Client: My target is a response regulator from Streptomyces, possibly just one domain of it.

Target sequence: MLVVDDEPHLREQLTQTFLLAGYRVTCAAGGVQALNAAVAEPPDLVVLDVGLPDIDGWEVARQLRRLGRGGPVLFLTTGPAPTEADDPLGEFGGRTGDARIPKPLRLEEVVRRASEALAAENAEGG

Starting minibinder: PSYYEAQKQTIKNIKDLFDYVRKMGPSDETDALIDLLLRIILKHIPKEKAKEVLKEQLKKYPDDERVKKVLKEIEQ

Modelled complex:
Amino acid sequence: MLVVDDEPHLREQLTQTFLLAGYRVTCAAGGVQALNAAVAEPPDLVVLDVGLPDIDGWEVARQLRRLGRGGPVLFLTTGPAPTEADDPLGEFGGRTGDARIPKPLRLEEVVRRASEALAAENAEGG
Amino acid sequence: PSYYEAQKQTIKNIKDLFDYVRKMGPSDETDALIDLLLRIILKHIPKEKAKEVLKEQLKKYPDDERVKKVLKEIEQ
Repeated sequence: MLVVDDEPHLREQLTQTFLLAGYRVTCAAGGVQALNAAVAEPPDLVVLDVGLPDIDGWEVARQLRRLGRGGPVLFLTTGPAPTEADDPLGEFGGRTGDARIPKPLRLEEVVRRASEALAAENAEGG
Repeated sequence: PSYYEAQKQTIKNIKDLFDYVRKMGPSDETDALIDLLLRIILKHIPKEKAKEVLKEQLKKYPDDERVKKVLKEIEQ
């Protein structure tokens, strides 16, 4: 899996939590770094902060989907959702298994949502 | 020192992604990634370094009109 967040403390917490849950974890601190990691080794799930410093997380997810890389995405959102700007065409809902998880995070909920997203992907065959 | 090292790493990541995208060959997907990289360069990279990166791209890909356009915008 790929964990993308520019905040070092939260990124480390997410990484350690998923390592303890038995995942192999790759980290990125920004959108370009996340894209490099995903093109080098396609992840089966992405945990993605929308508020990245170089590009927004919605754009990262859009690019990963265009490349056929990254699998389902768990979006970490904050405050009032920029719903008009984040998914006006419904690209990240429905059958993709994508989810939105508002901050502040409950780490056990993030792990549960990751497990559910991967289970849904395997059940759908894709 | 950490400021310059962080900028240096960001520029390296941009160059690496350009190289990967170019190796994949032209497609709607790789064109979208090049457009994204160009937007990141315009917004976040200082003009002097942005010029250097874009001139390097034009040495390798002299017919890339998108890179030419962005370089021209930076030089204004």

What is the site like?

Consultant: It is mostly helical, with target residues Val32, Gln33, Leu35, Asn36 and Val39 in one stretch and Glu59, Gln63, Arg66 and Leu67 in another. Loops add Pro53, Asp54, Ile55 and Arg69. Every structure and binding outcome here is computed rather than measured. Each design is built on, and compared with, the best so far, called the reference.

Client: Is Y20N expected to increase the binder's affinity for the target?

Consultant: Yes, a large increase is expected, and this design becomes the reference. The starting binder has no reliably predicted placement, whereas this one settles with Asn20, on its first helix, hydrogen bonding to target Asn36. Tyrosine may simply be too bulky here.

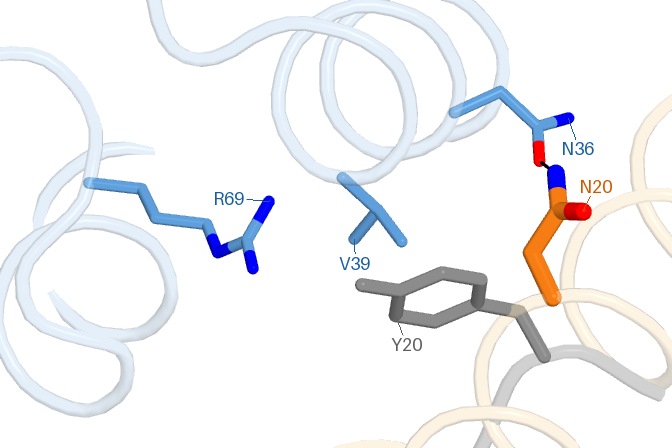
Y20N near target Asn36, Val39 and Arg69, with the old side chain gray, the new one orange and target residues blue. Dashes in these pictures mark polar contacts in a single prediction; the text follows the consensus of the predictions, so the two can differ.

Client: What is the expected affinity change for L33H?

Consultant: A large decrease, so the reference stays. Leu33, on the binder's second helix, rests against target Leu35, Gln63 and Leu67. With histidine, the binder cannot be placed reliably. A polar ring probably suits this largely hydrophobic patch poorly.

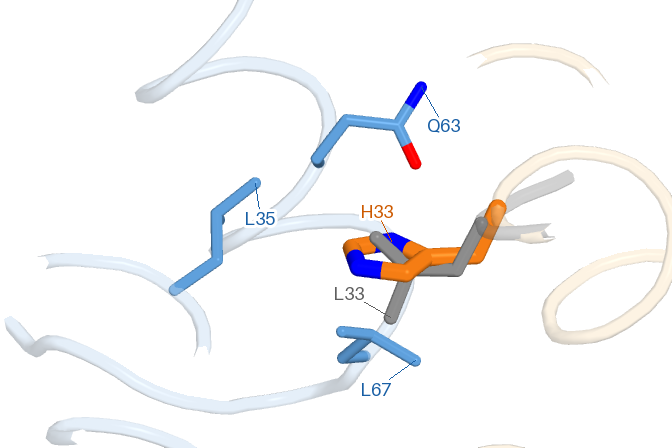
L33H beside target Leu35, Gln63 and Leu67.

Client: What's the binding outcome of N20L with L36H?

Consultant: A large predicted reduction, with no dependable binding mode, so neither is kept. In the reference, binder Asn20 bonds to target Asn36, and binder Leu36 lies against target Ile55, Glu59 and Gln63. This design alone cannot separate the two substitutions.

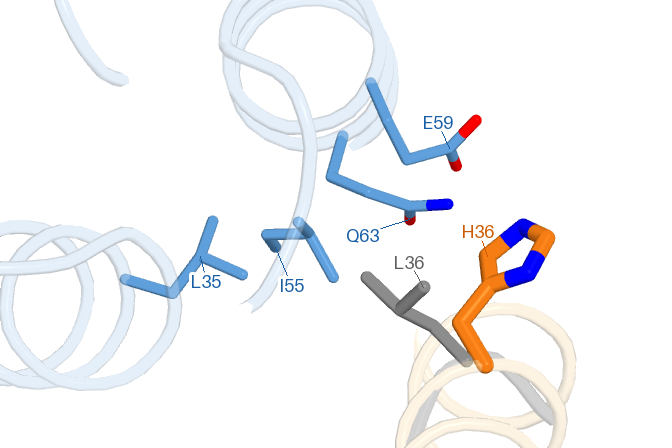
L36H, laid onto the reference pose, with target Leu35, Ile55, Glu59 and Gln63.

Client: Where does the design with L33K and H44D stand relative to the reference?

Consultant: Far behind in the predictions, with its position unresolved. Lysine brings charge to the hydrophobic patch that binder Leu33 covers. Binder His44 leans on target Asp54 and hydrogen bonds to its backbone, and an aspartate there could be repelled. Either substitution might be responsible.

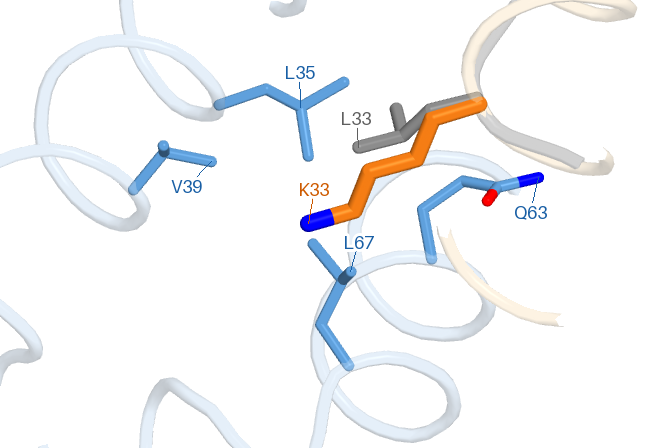
L33K, laid onto the reference pose, with target Leu35, Val39, Gln63 and Leu67.

Client: Can you tell me whether I14L damages the interface?

Consultant: Yes, predicted binding suffers, so Ile14 stays. This first-helix isoleucine only grazes target Val32. Leucine meets it more fully, but binder Leu33 loses contact with target Leu35. The local gain may come at the expense of the second helix's fit.

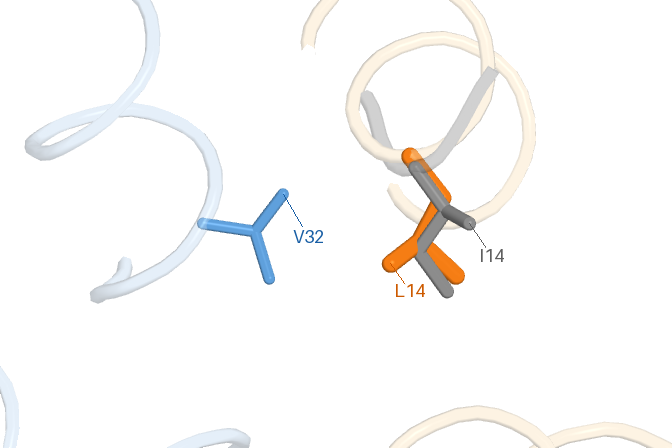
I14L beside target Val32.

Client: Is L36S expected to increase affinity?

Consultant: No, a large decrease is expected, and no convincing complex emerges. Serine is probably too small and polar to replace binder Leu36 against target Ile55 and the side-chain carbons of Glu59 and Gln63.

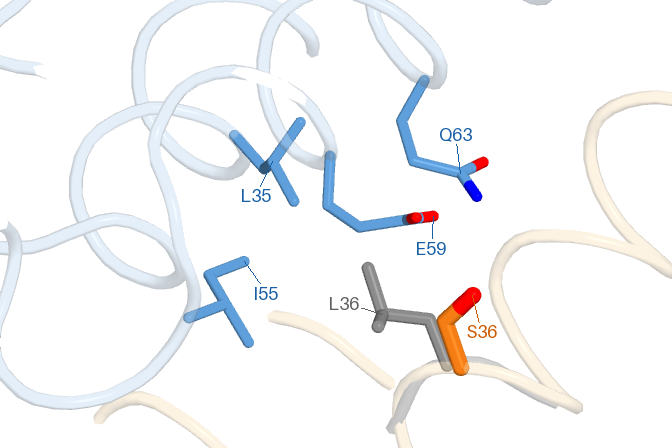
L36S, laid onto the reference pose, with target Leu35, Ile55, Glu59 and Gln63.

Client: What affinity change is expected for N13T with A32I?

Consultant: A large decrease, so both are dropped. Binder Asn13 touches target Gln33, and its backbone hydrogen bonds to target Asn36. Threonine keeps the Gln33 contact and adds target Val32, but the bond disappears. Binder position 32 meets target Arg66 as either alanine or isoleucine. The lost bond or the added bulk could be to blame.

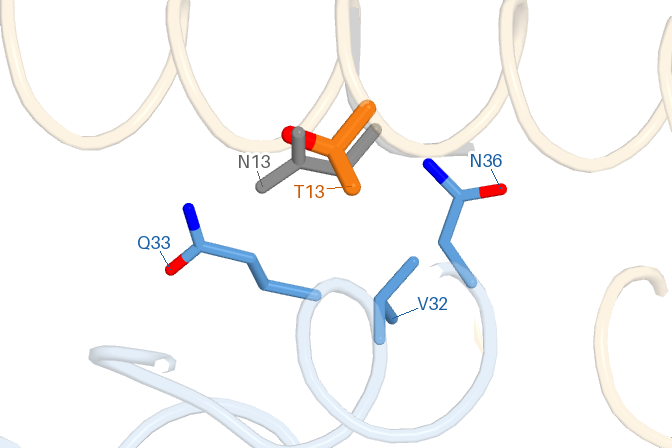
N13T near target Val32, Gln33 and Asn36.

Client: What's the binding outcome of I40V with R66K?

Consultant: A predicted improvement, and both enter the new reference. Ile40, on the second helix, contacts target Val32 and Ile55, while the smaller valine keeps only Ile55. The binder's own position 66, on its fourth helix, makes no lasting target contact with either side chain. These contacts don't explain the gain, and neither substitution can be credited alone.

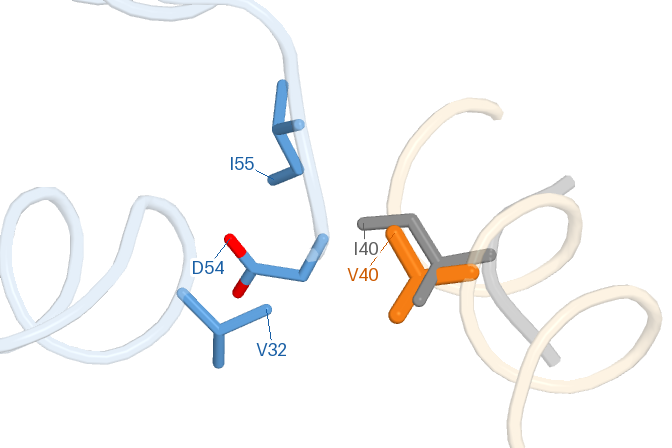
I40V near target Val32, Asp54 and Ile55.

Client: Where does L36F with L37K stand against that reference?

Consultant: Far behind in predicted binding, with no trustworthy placement. Phenylalanine may crowd the space binder Leu36 fills among target Ile55, Glu59 and Gln63. Lysine introduces charge where binder Leu37 just brushes target Val32. Their effects cannot be told apart.

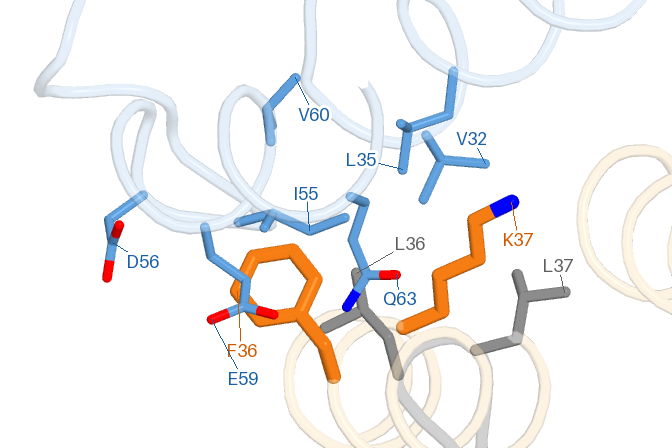
L36F and L37K, laid onto the reference pose, with target residues including Val32, Ile55, Glu59 and Gln63.

Client: Does E29W damage the interface?

Consultant: Yes, binding is predicted to suffer. Glu29, on the second helix, lies against target Arg66. Tryptophan keeps that contact, reaches target Leu67 and hydrogen bonds to the backbone of target Gln63. However, binder Asn13 loses target Gln33, and binder Ala32 loses target Arg66. The large ring may shift how the binder sits.

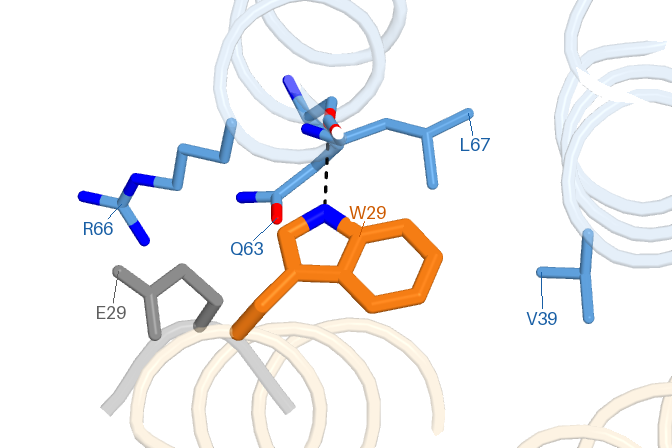
E29W with target Val39, Gln63, Arg66 and Leu67.

Client: Are E29Q and R39K together expected to increase affinity?

Consultant: No, little change is expected, and the reference stays. Binder Gln29 keeps target Arg66 and adds Leu67. Binder Arg39 forms a salt bridge with target Glu59, whereas lysine finds no steady partner, and binder Asn13 also loses target Gln33. Gains and losses may cancel, or each may matter little.

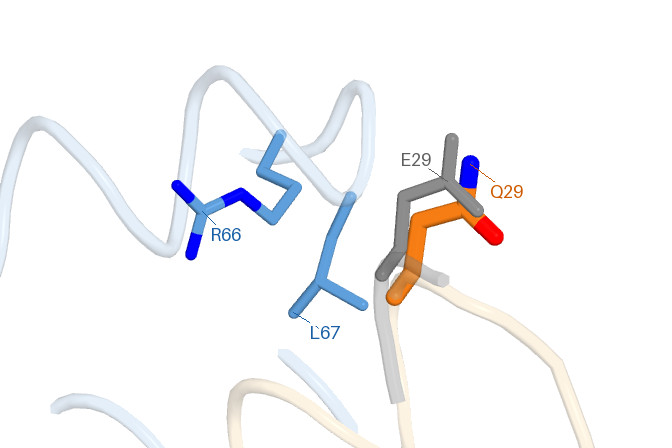
E29Q beside target Arg66 and Leu67.

Client: What is the expected affinity change for L17K?

Consultant: A large decrease. Leu17, on the first helix, nestles against target Val32, Leu35 and Asn36, with its backbone hydrogen bonded to that asparagine. Lysine leaves the complex poorly defined, probably because burying a charge on this surface is costly.

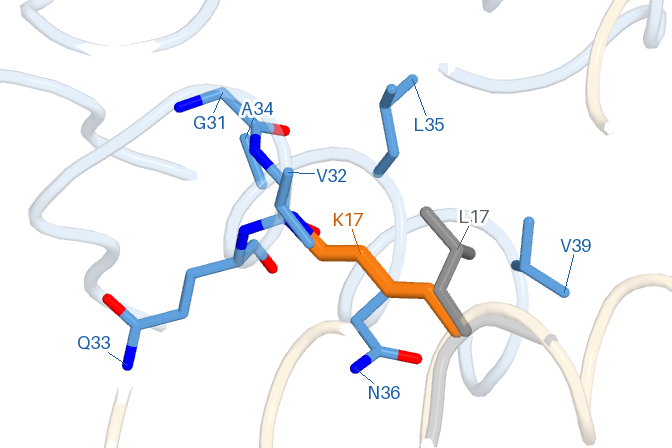
L17K, laid onto the reference pose, with target residues including Val32, Leu35 and Asn36.

Client: What's the binding outcome of N20L alone?

Consultant: No meaningful shift is predicted, so Asn20 stays. Leucine trades the hydrogen bond for packing against target Asn36 and Val39, while binder Met24 loses its contact with that valine. The bond therefore seems replaceable. This also points to L36H as the likelier problem in the earlier pair, although the reference has since changed.

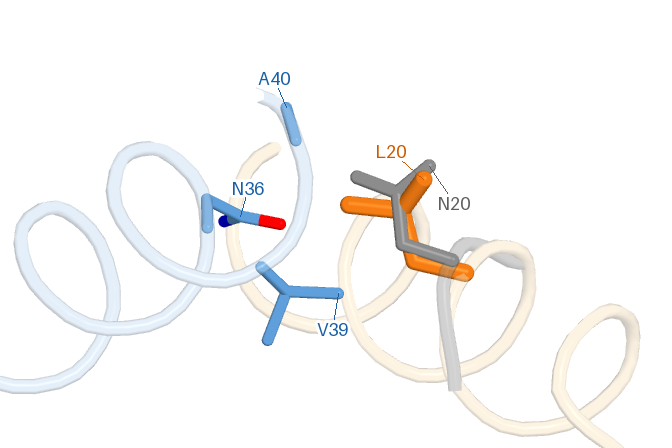
N20L near target Asn36, Val39 and Ala40.

Client: Where does L17M with V40W stand relative to the reference?

Consultant: Far behind, by prediction, with no settled binding mode. Methionine may match target Val32, Leu35 and Asn36 less well than branched leucine does, and tryptophan may be too large for binder Val40's place against target Ile55. Neither is isolated here.

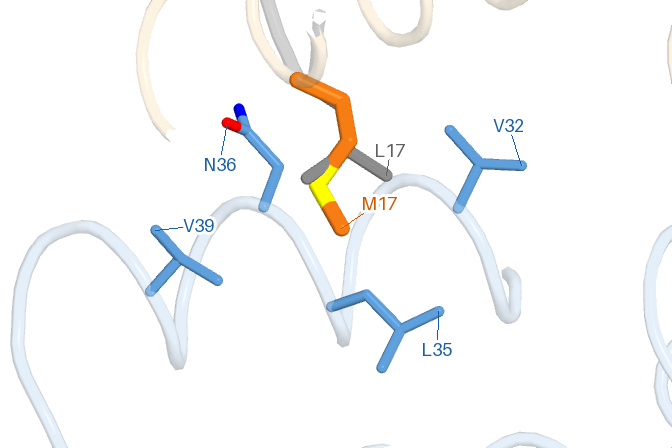
L17M with target Val32, Leu35, Asn36 and Val39.

Client: Would you say L17S damages the interface?

Consultant: Yes, modelled binding suffers greatly, and the binder's position becomes uncertain. Serine is uncharged, so avoiding charge is not enough at binder position 17. It probably lacks the hydrophobic bulk with which leucine covers target Val32 and Leu35.

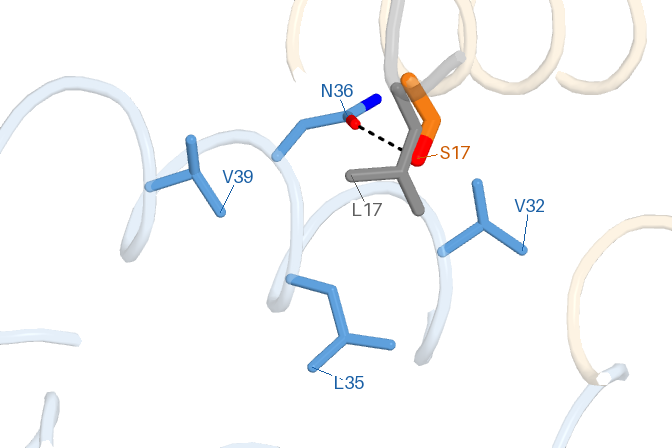
L17S with target Val32, Leu35, Asn36 and Val39.

Client: Is T10L expected to increase affinity?

Consultant: Yes, an increase is expected, and this design becomes the reference. Thr10, on the first helix, has no consistent contact with the target, while leucine reaches target Val32 and Asp54. The longer, nonpolar side chain probably extends the buried surface toward the target's loop.

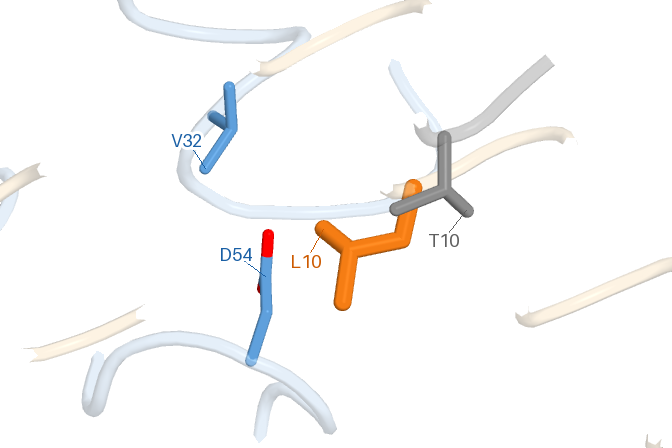
T10L beside target Val32 and Asp54.

Client: What affinity change is expected for L17Y?

Consultant: A large decrease, with no credible placement of the binder. Tyrosine offers plenty of bulk, but its flat ring and hydroxyl probably cannot fit where leucine meets target Val32, Leu35 and Asn36. Shape appears to matter here as well as hydrophobicity.

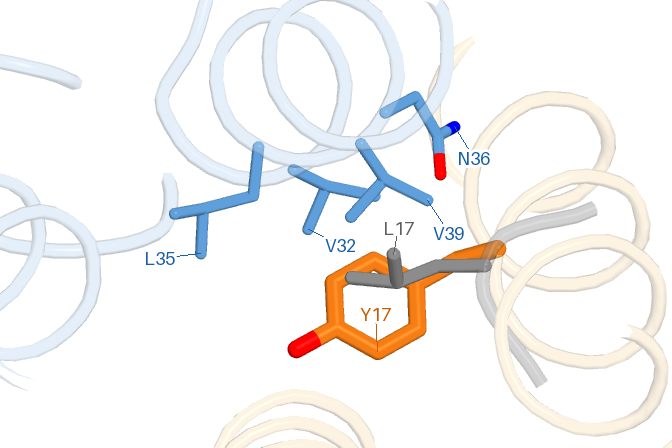
L17Y with target Val32, Leu35, Asn36 and Val39.

Client: What's the binding outcome of V21F?

Consultant: A large predicted reduction, so Val21 stays. Neither side chain at this first-helix position holds a target contact. Elsewhere, binder Asn20 gains target Val39 and binder Leu37 gains target Val32, while binder Leu33 loses target Leu35. The effect looks indirect, perhaps because the ring disturbs packing between the binder's helices.

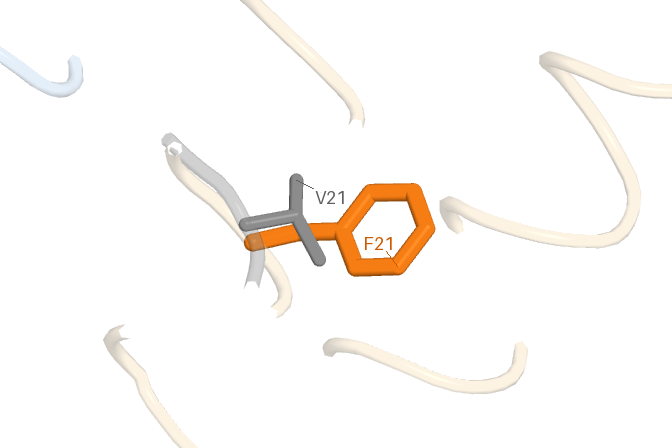
V21F, with no target residue close enough to be drawn.

Client: Which design is best overall?

Consultant: The one carrying T10L, Y20N, I40V and R66K. It is predicted to bind far better than the start, and its interface is modelled with confidence.

Final sequence: PSYYEAQKQLIKNIKDLFDNVRKMGPSDETDALIDLLLRVILKHIPKEKAKEVLKEQLKKYPDDEKVKKVLKEIEQ

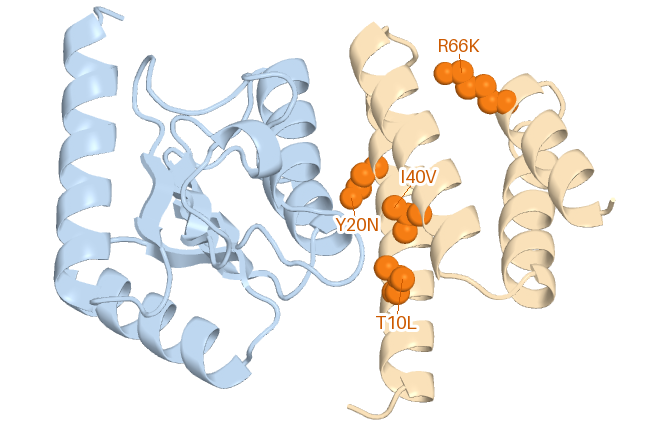
The final complex, with the target pale blue, the binder pale orange and side chains that differ from the start as orange spheres.

Client: So what does this target want from a binder?

Consultant: The predictions favor two helices presenting a leucine-rich face. Binder Leu17 covers target Val32, Leu35 and Asn36; binder Leu33 covers target Leu35, Gln63 and Leu67; and binder Leu36 covers target Ile55, Glu59 and Gln63. Another leucine at binder position 10 extends that face to target Asp54.

Around it, the favored design hydrogen bonds to target Asn36 through Asn20 and the backbones of Asn13 and Leu17, though leucine serves about equally at position 20. Binder Val40 meets target Ile55, binder His44 bonds to the backbone of target Asp54, and binder Arg39 pairs with target Glu59, but their individual worth is unresolved.

The predictions disfavor lysine, serine or tyrosine at binder position 17, histidine at 33, serine at 36, and the aromatic side chains tried at 20, 21 and 29. They also caution against adding a contact at the cost of existing ones, as happens with I14L and E29W.